A lysine on one helix of a Crp-family regulatory protein from Lapidilactobacillus reaches toward both the CDR3 and the framework of a nanobody. Around it lies the rest of the binding site, a mixture of nonpolar, acidic and basic side chains.

Target: MTEHICAEIVPIFEQLNHDELVKVSNLVVHHHFQKGEVILSPNTPSQLVIIAEGAAKTYQLSASGREQLLSVLDNGDFEGEKNLFGVVNQELYVETLKKSAVCTIATQEFQQLLAEYPSIALKLLKSNAEKIAALEKQNQLLNHDSVEQRLATYLLDLAKIKNSNQFVLPMKLKELASFLGTTPETISRKLRLFNERQLLTQKQHTINLIDIEELEALKSA

Starting nanobody: QVQLQESGGGLVQAGGSLRLSCAASGSSISGYIGGWYRQAPGKQRELVAAIRPDGSTEYANSVKGRFTISRDNAANTVYLQMNSLKPEDTAVYYCNVVRVGRYPILLNYWGQGTQVTVSS

The two are predicted to dock like this:
């Protein structure tokens, strides 16, 4: 008995029964990618892309060619749905972070699924609302005037999420720099400056926030 | 969604050992940073140990040399081997997994906690 991995793990299909999942699985094309390969770009065909097993990042390129990280995709995450509604992808890239199994559904086939199973469309709207909220928060971060303000904001947000002033940075400095719109060298310098000012201590990738009040003041400056 | 269940806590004499397990269900945690935190009554939650997908580890100074974090991706489980236990190690131990997902939301999950009590 063959397992229908992609259709079963994607949240937008979770309400479908077995027979309906089989229909979705019949429309799926399976691909395999090595680490660092581009799955989706402005030049790729219009299709829904689903991470079945593995991981990918989504990003845009600045005018100078610098990568701006938007999100990381895990099993069951998808991208490419905007093309269904006439929004041409002009800027977004999806690139694997490790060896990955990827499933695709052509735009026409997915449009037909939405007509047949309107519940998928409701789940898609929920997923897109979450994506919009996430992008709005990143945009708010990037509107700070300095890397110090962005870094302080990011670290304070992590402490709240972890309910602890001690935590491991969830991404490497290269990815963090890309996320905050700067360079790894700049992030490293700012962390060292924060350490010298006794705002935090750092051991490899572990952060311990010390002076929360001063970090909040930097965030607001 | 990821659900985490800790096990292996309990009462142990000073100098003894315990092995904590954190079994994950719902999704693979192989791409997540695994971690153990602890919280004693009236104290802030503190990081004990972390292990990245590449296997690299970090430890709090108070436990370095005594505790070992490890992972078994096939079993979807993170472990904390605690040796040479001291009364100061008494706390509720929480399993955590985290990775960058759809920002601003980290994919960040906590277990319910398991009590470790070290008697002298």

All structures and binding changes here come from computation, not experiment. Residues are numbered sequentially along each chain, without an antibody scheme. Each mutant is made from, and compared with, the best design so far.

## I33→M

The nanobody's I33, in CDR1, rests against target V168 and P170. Methionine is predicted to leave binding about the same and is not kept. It touches the same residues, so a longer, flexible nonpolar chain appears to serve equally well.

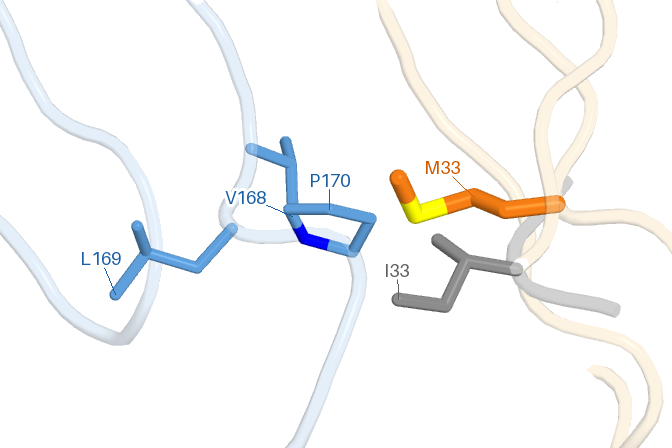
I33→M near target V168 and P170, with the old side chain gray, the new one orange and target residues blue. In every panel, a dashed line is a polar contact in that particular model; the text counts only contacts that most of the models share.

## R99→K

In CDR3, R99 forms salt bridges with target D74 and D77. With lysine, predicted binding hardly changes, and arginine stays. K99 pairs with D74 alone, which suggests that retaining a positive charge beside these aspartates is enough.

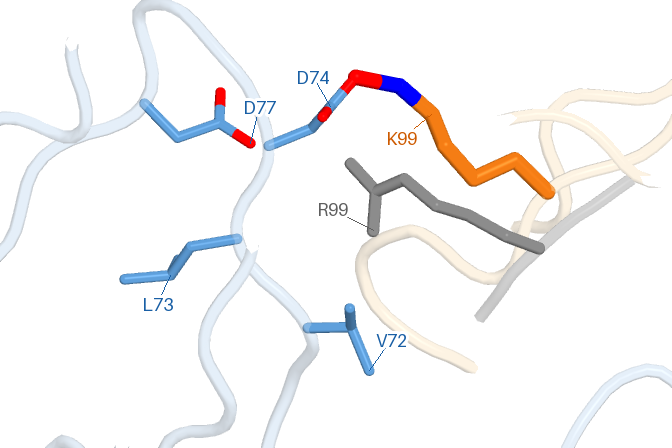
R99→K beside target D74 and D77.

## N108→D

N108 of CDR3 lies against target I161 and hydrogen-bonds to K162, the helical lysine. The replacement is predicted to strengthen binding, and this mutant becomes the best design so far. D108 still touches I161 and now forms a salt bridge with K162. The likely gain comes from adding a complementary charge with almost no change in shape.

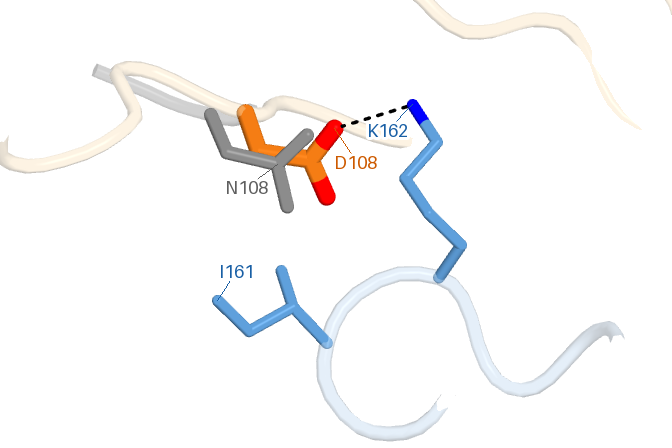
N108→D with target I161 and K162.

## G31→R

G31, in CDR1, has no consistent contact with the target. Arginine makes no clear difference to predicted binding and is set aside. It does form a salt bridge with target D74 and hydrogen bonds to N75 and the backbone of G54. Nearby target K98 may offset these gains through repulsion, as may the cost of immobilizing a long side chain.

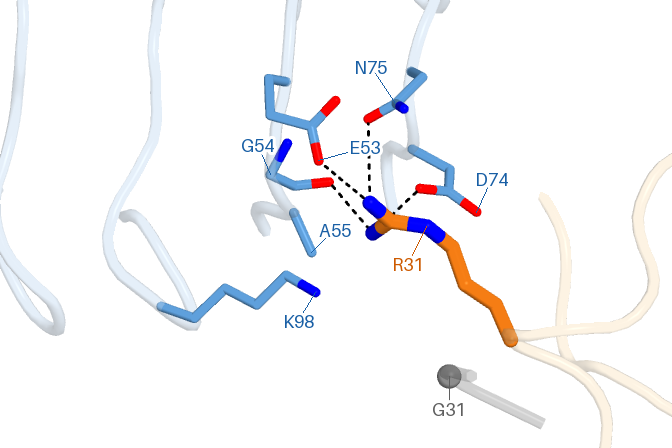
G31→R among target G54, D74, N75 and K98.

## R52→T

R52 in CDR2 leans on target H205 and hydrogen-bonds to the backbone of L169. The threonine mutant is predicted to bind about as well and is not adopted. T52 keeps the H205 contact without the hydrogen bond, which therefore seems dispensable.

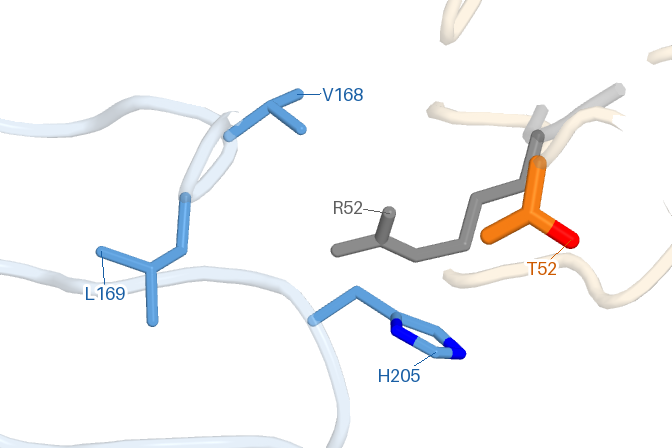
R52→T near target L169 and H205.

## I33→V

In the best design so far, the nanobody's I33 touches target P170. Shortening it to valine is predicted to weaken binding, so isoleucine remains. V33 touches both V168 and P170, and its own contacts do not explain the loss. Farther away, the nanobody's R102 loses a salt bridge with target E79. Since methionine is tolerated, side-chain bulk here may help to seat the binder.

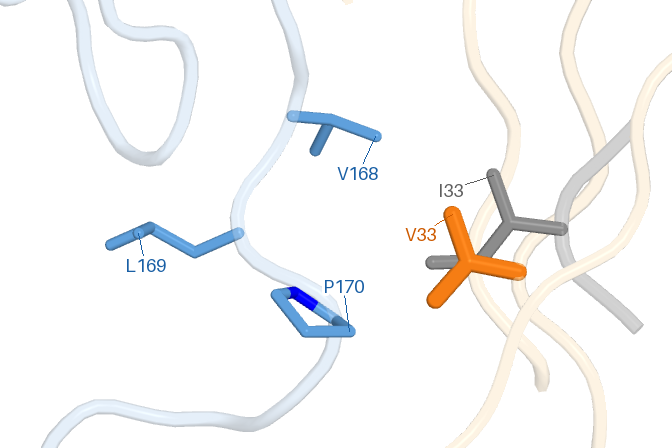
I33→V against target V168 and P170.

## Y103→R

Y103 of CDR3 contacts target S71, E130, K131 and A134. Predicted binding is essentially unchanged with arginine, which is not carried forward. R103 lies along target L70 and S71 and hydrogen-bonds to the backbone of L69, while the nanobody's P104 loses its contacts with that strand. The loop seems to trade one arrangement for another of similar value.

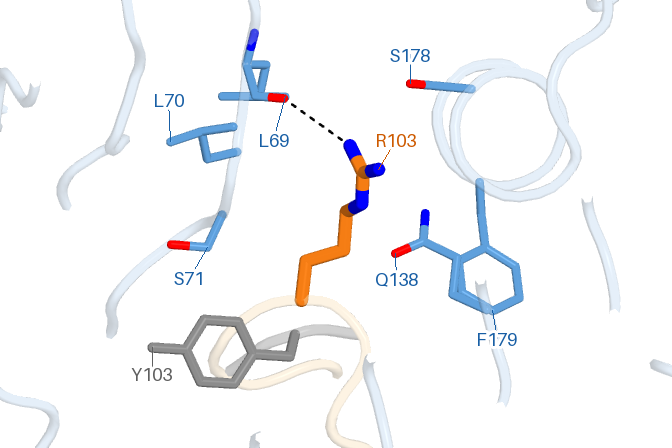
Y103→R near target L69, L70 and S71, with the old binder superimposed on the new pose.

## Y103→S

Serine next replaces the same tyrosine, removing the ring that spans target S71 to A134. This too is predicted to be neutral, and Y103 stays. S103 touches only K131, while the nanobody's R102 gains a salt bridge with target E81. The ring appears inessential, perhaps because neighboring residues can compensate.

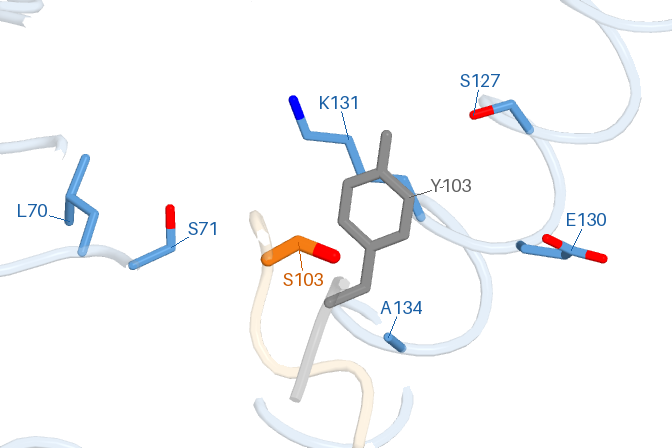
Y103→S near target S71, E130, K131 and A134.

## R99→Y

The nanobody's R99 now rests against target D74 and forms a salt bridge with it. Tyrosine is predicted to weaken binding greatly and is discarded. Y99 still touches D74, and it hydrogen-bonds to that residue's backbone and to D77. Given that lysine is tolerated, neutral hydrogen bonds are probably a poor substitute for positive charge. The nanobody's R102 also shifts, from target E79 to D77.

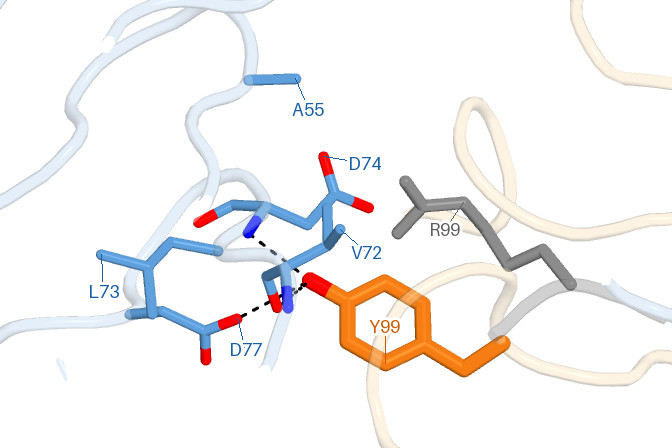
R99→Y beside target D74 and D77.

## R52→L

Leucine replaces the CDR2 arginine that touches target H205 and bonds to the L169 backbone. No appreciable change in binding is predicted, and R52 is retained. Like threonine, leucine preserves only the H205 contact, so this position seems to need neither charge nor a hydrogen-bond donor.

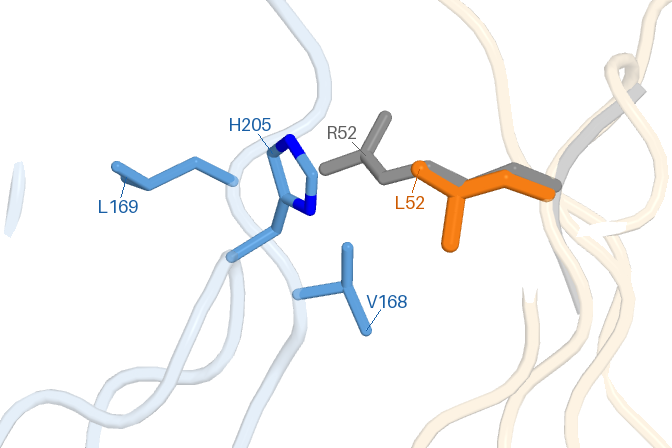
R52→L near target L169 and H205.

## V100→I

V100 of CDR3 sits against target V72, P170 and M171. Isoleucine leaves predicted binding much as it was and is not taken up. It meets the same nonpolar residues, which apparently accommodate an extra carbon without rewarding it.

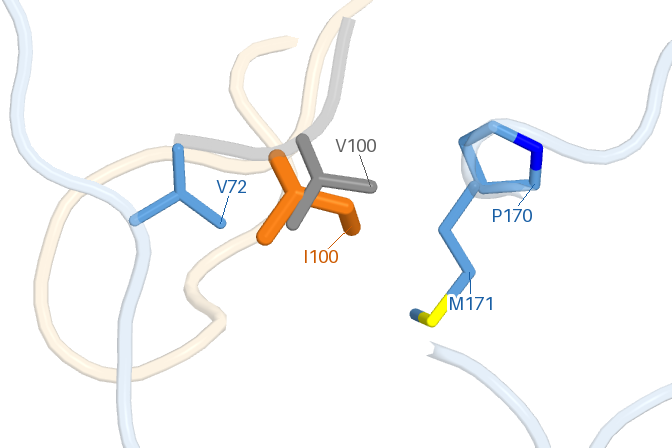
V100→I against target V72, P170 and M171.

## P104→Y

P104, also in CDR3, contacts target L69, L70, S71 and F179. Tyrosine is predicted to strengthen binding and joins D108 in the best design so far. Y104 keeps L70 and F179, reaches M171 and E175, and hydrogen-bonds to S178. Its ring probably covers nonpolar surface beyond the reach of proline, while its hydroxyl finds a polar partner. Removing proline may also let the loop settle differently.

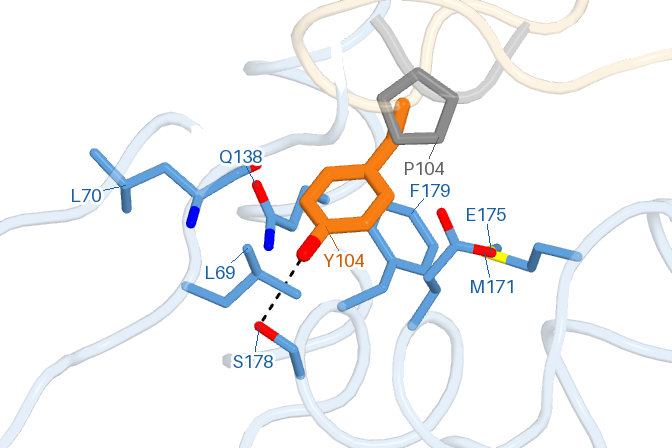
P104→Y among target L70, M171, E175, S178 and F179.

## I105→L

The neighboring CDR3 residue, I105, lies against target E130 and K131. Its isomer leucine is predicted to bind comparably and is not kept. L105 exchanges the K131 contact for one with A134, suggesting that this helix face is indifferent to where the side chain branches.

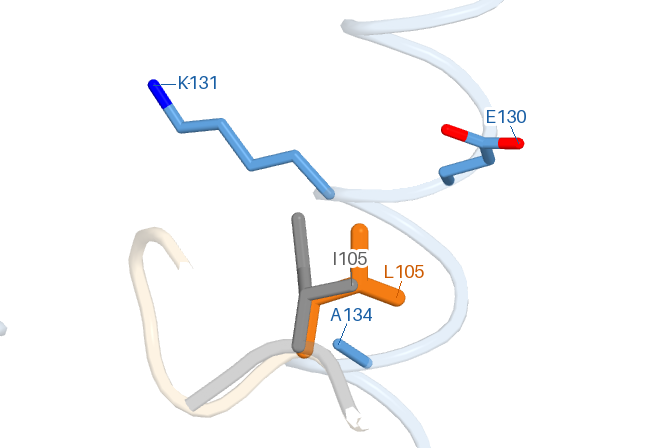
I105→L along target E130, K131 and A134.

## R102→K

R102 of CDR3 touches target F78, forms a salt bridge with E81 and hydrogen-bonds to S127, close to the like-charged K131. Lysine has little effect on predicted binding, and arginine remains. K102 pairs with both E79 and E81, touches L73 and bonds to the F78 backbone. Either positive side chain seems able to find partners in this acidic region.

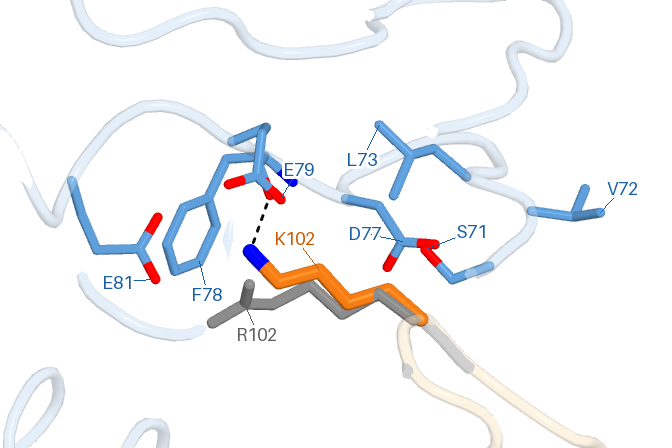
R102→K near target L73, F78, E79 and E81.

## R99→D

In the design carrying Y104, the nanobody's R99 forms a salt bridge with target D77. Reversing its charge is predicted to weaken binding sharply, and the mutant is dropped. D99 makes no lasting target contact and is probably repelled by D74 and D77. As with tyrosine, the nanobody's R102 gains a salt bridge to D77, without making up the loss.

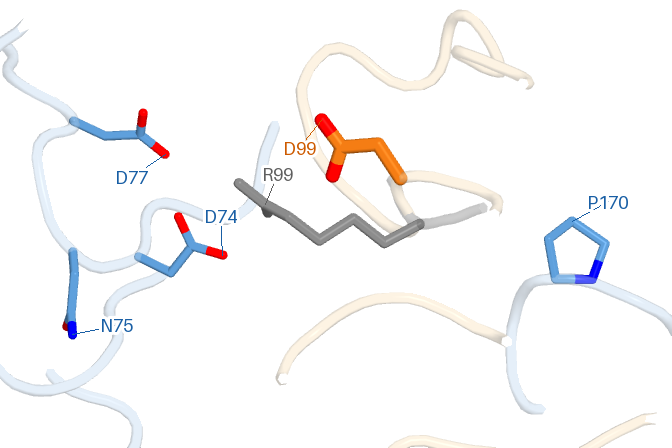
R99→D near target D74 and D77.

## The resulting design

The best design overall carries P104→Y + N108→D. It is predicted to bind far more strongly than the starting nanobody, and its modelled interface is a confident one.

Final nanobody: QVQLQESGGGLVQAGGSLRLSCAASGSSISGYIGGWYRQAPGKQRELVAAIRPDGSTEYANSVKGRFTISRDNAANTVYLQMNSLKPEDTAVYYCNVVRVGRYYILLDYWGQGTQVTVSS

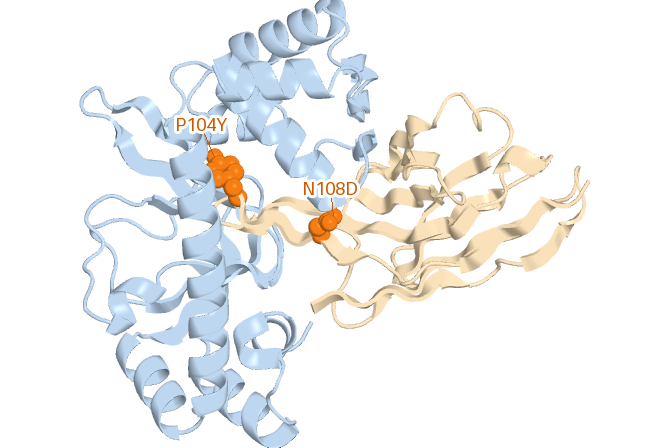
The final complex, with the target pale blue, the nanobody pale orange and the side chains that differ from the start as orange spheres.

## What the target asks of a binder

The predictions favor complementary charges at separate parts of the site: arginine or lysine at binder position 99, facing target D74 and D77, and aspartate at 108, facing K162. They also favor tyrosine at binder position 104, which lies against target L70, M171 and F179 and bonds to S178.

Binder position 33 does best with isoleucine or methionine against target V168 and P170. Valine or isoleucine suits 100, isoleucine or leucine suits 105, and either arginine or lysine suits 102. Positions 52 and 103 tolerate quite different side chains, and arginine at 31 adds contacts without a predicted benefit. The binder's R45, L47 and E58 also hold target S164, Q166 and H205 in the model, but their importance is untested.

The replacements to avoid, by these predictions, are valine at binder position 33 and, above all, those that remove the positive charge at 99.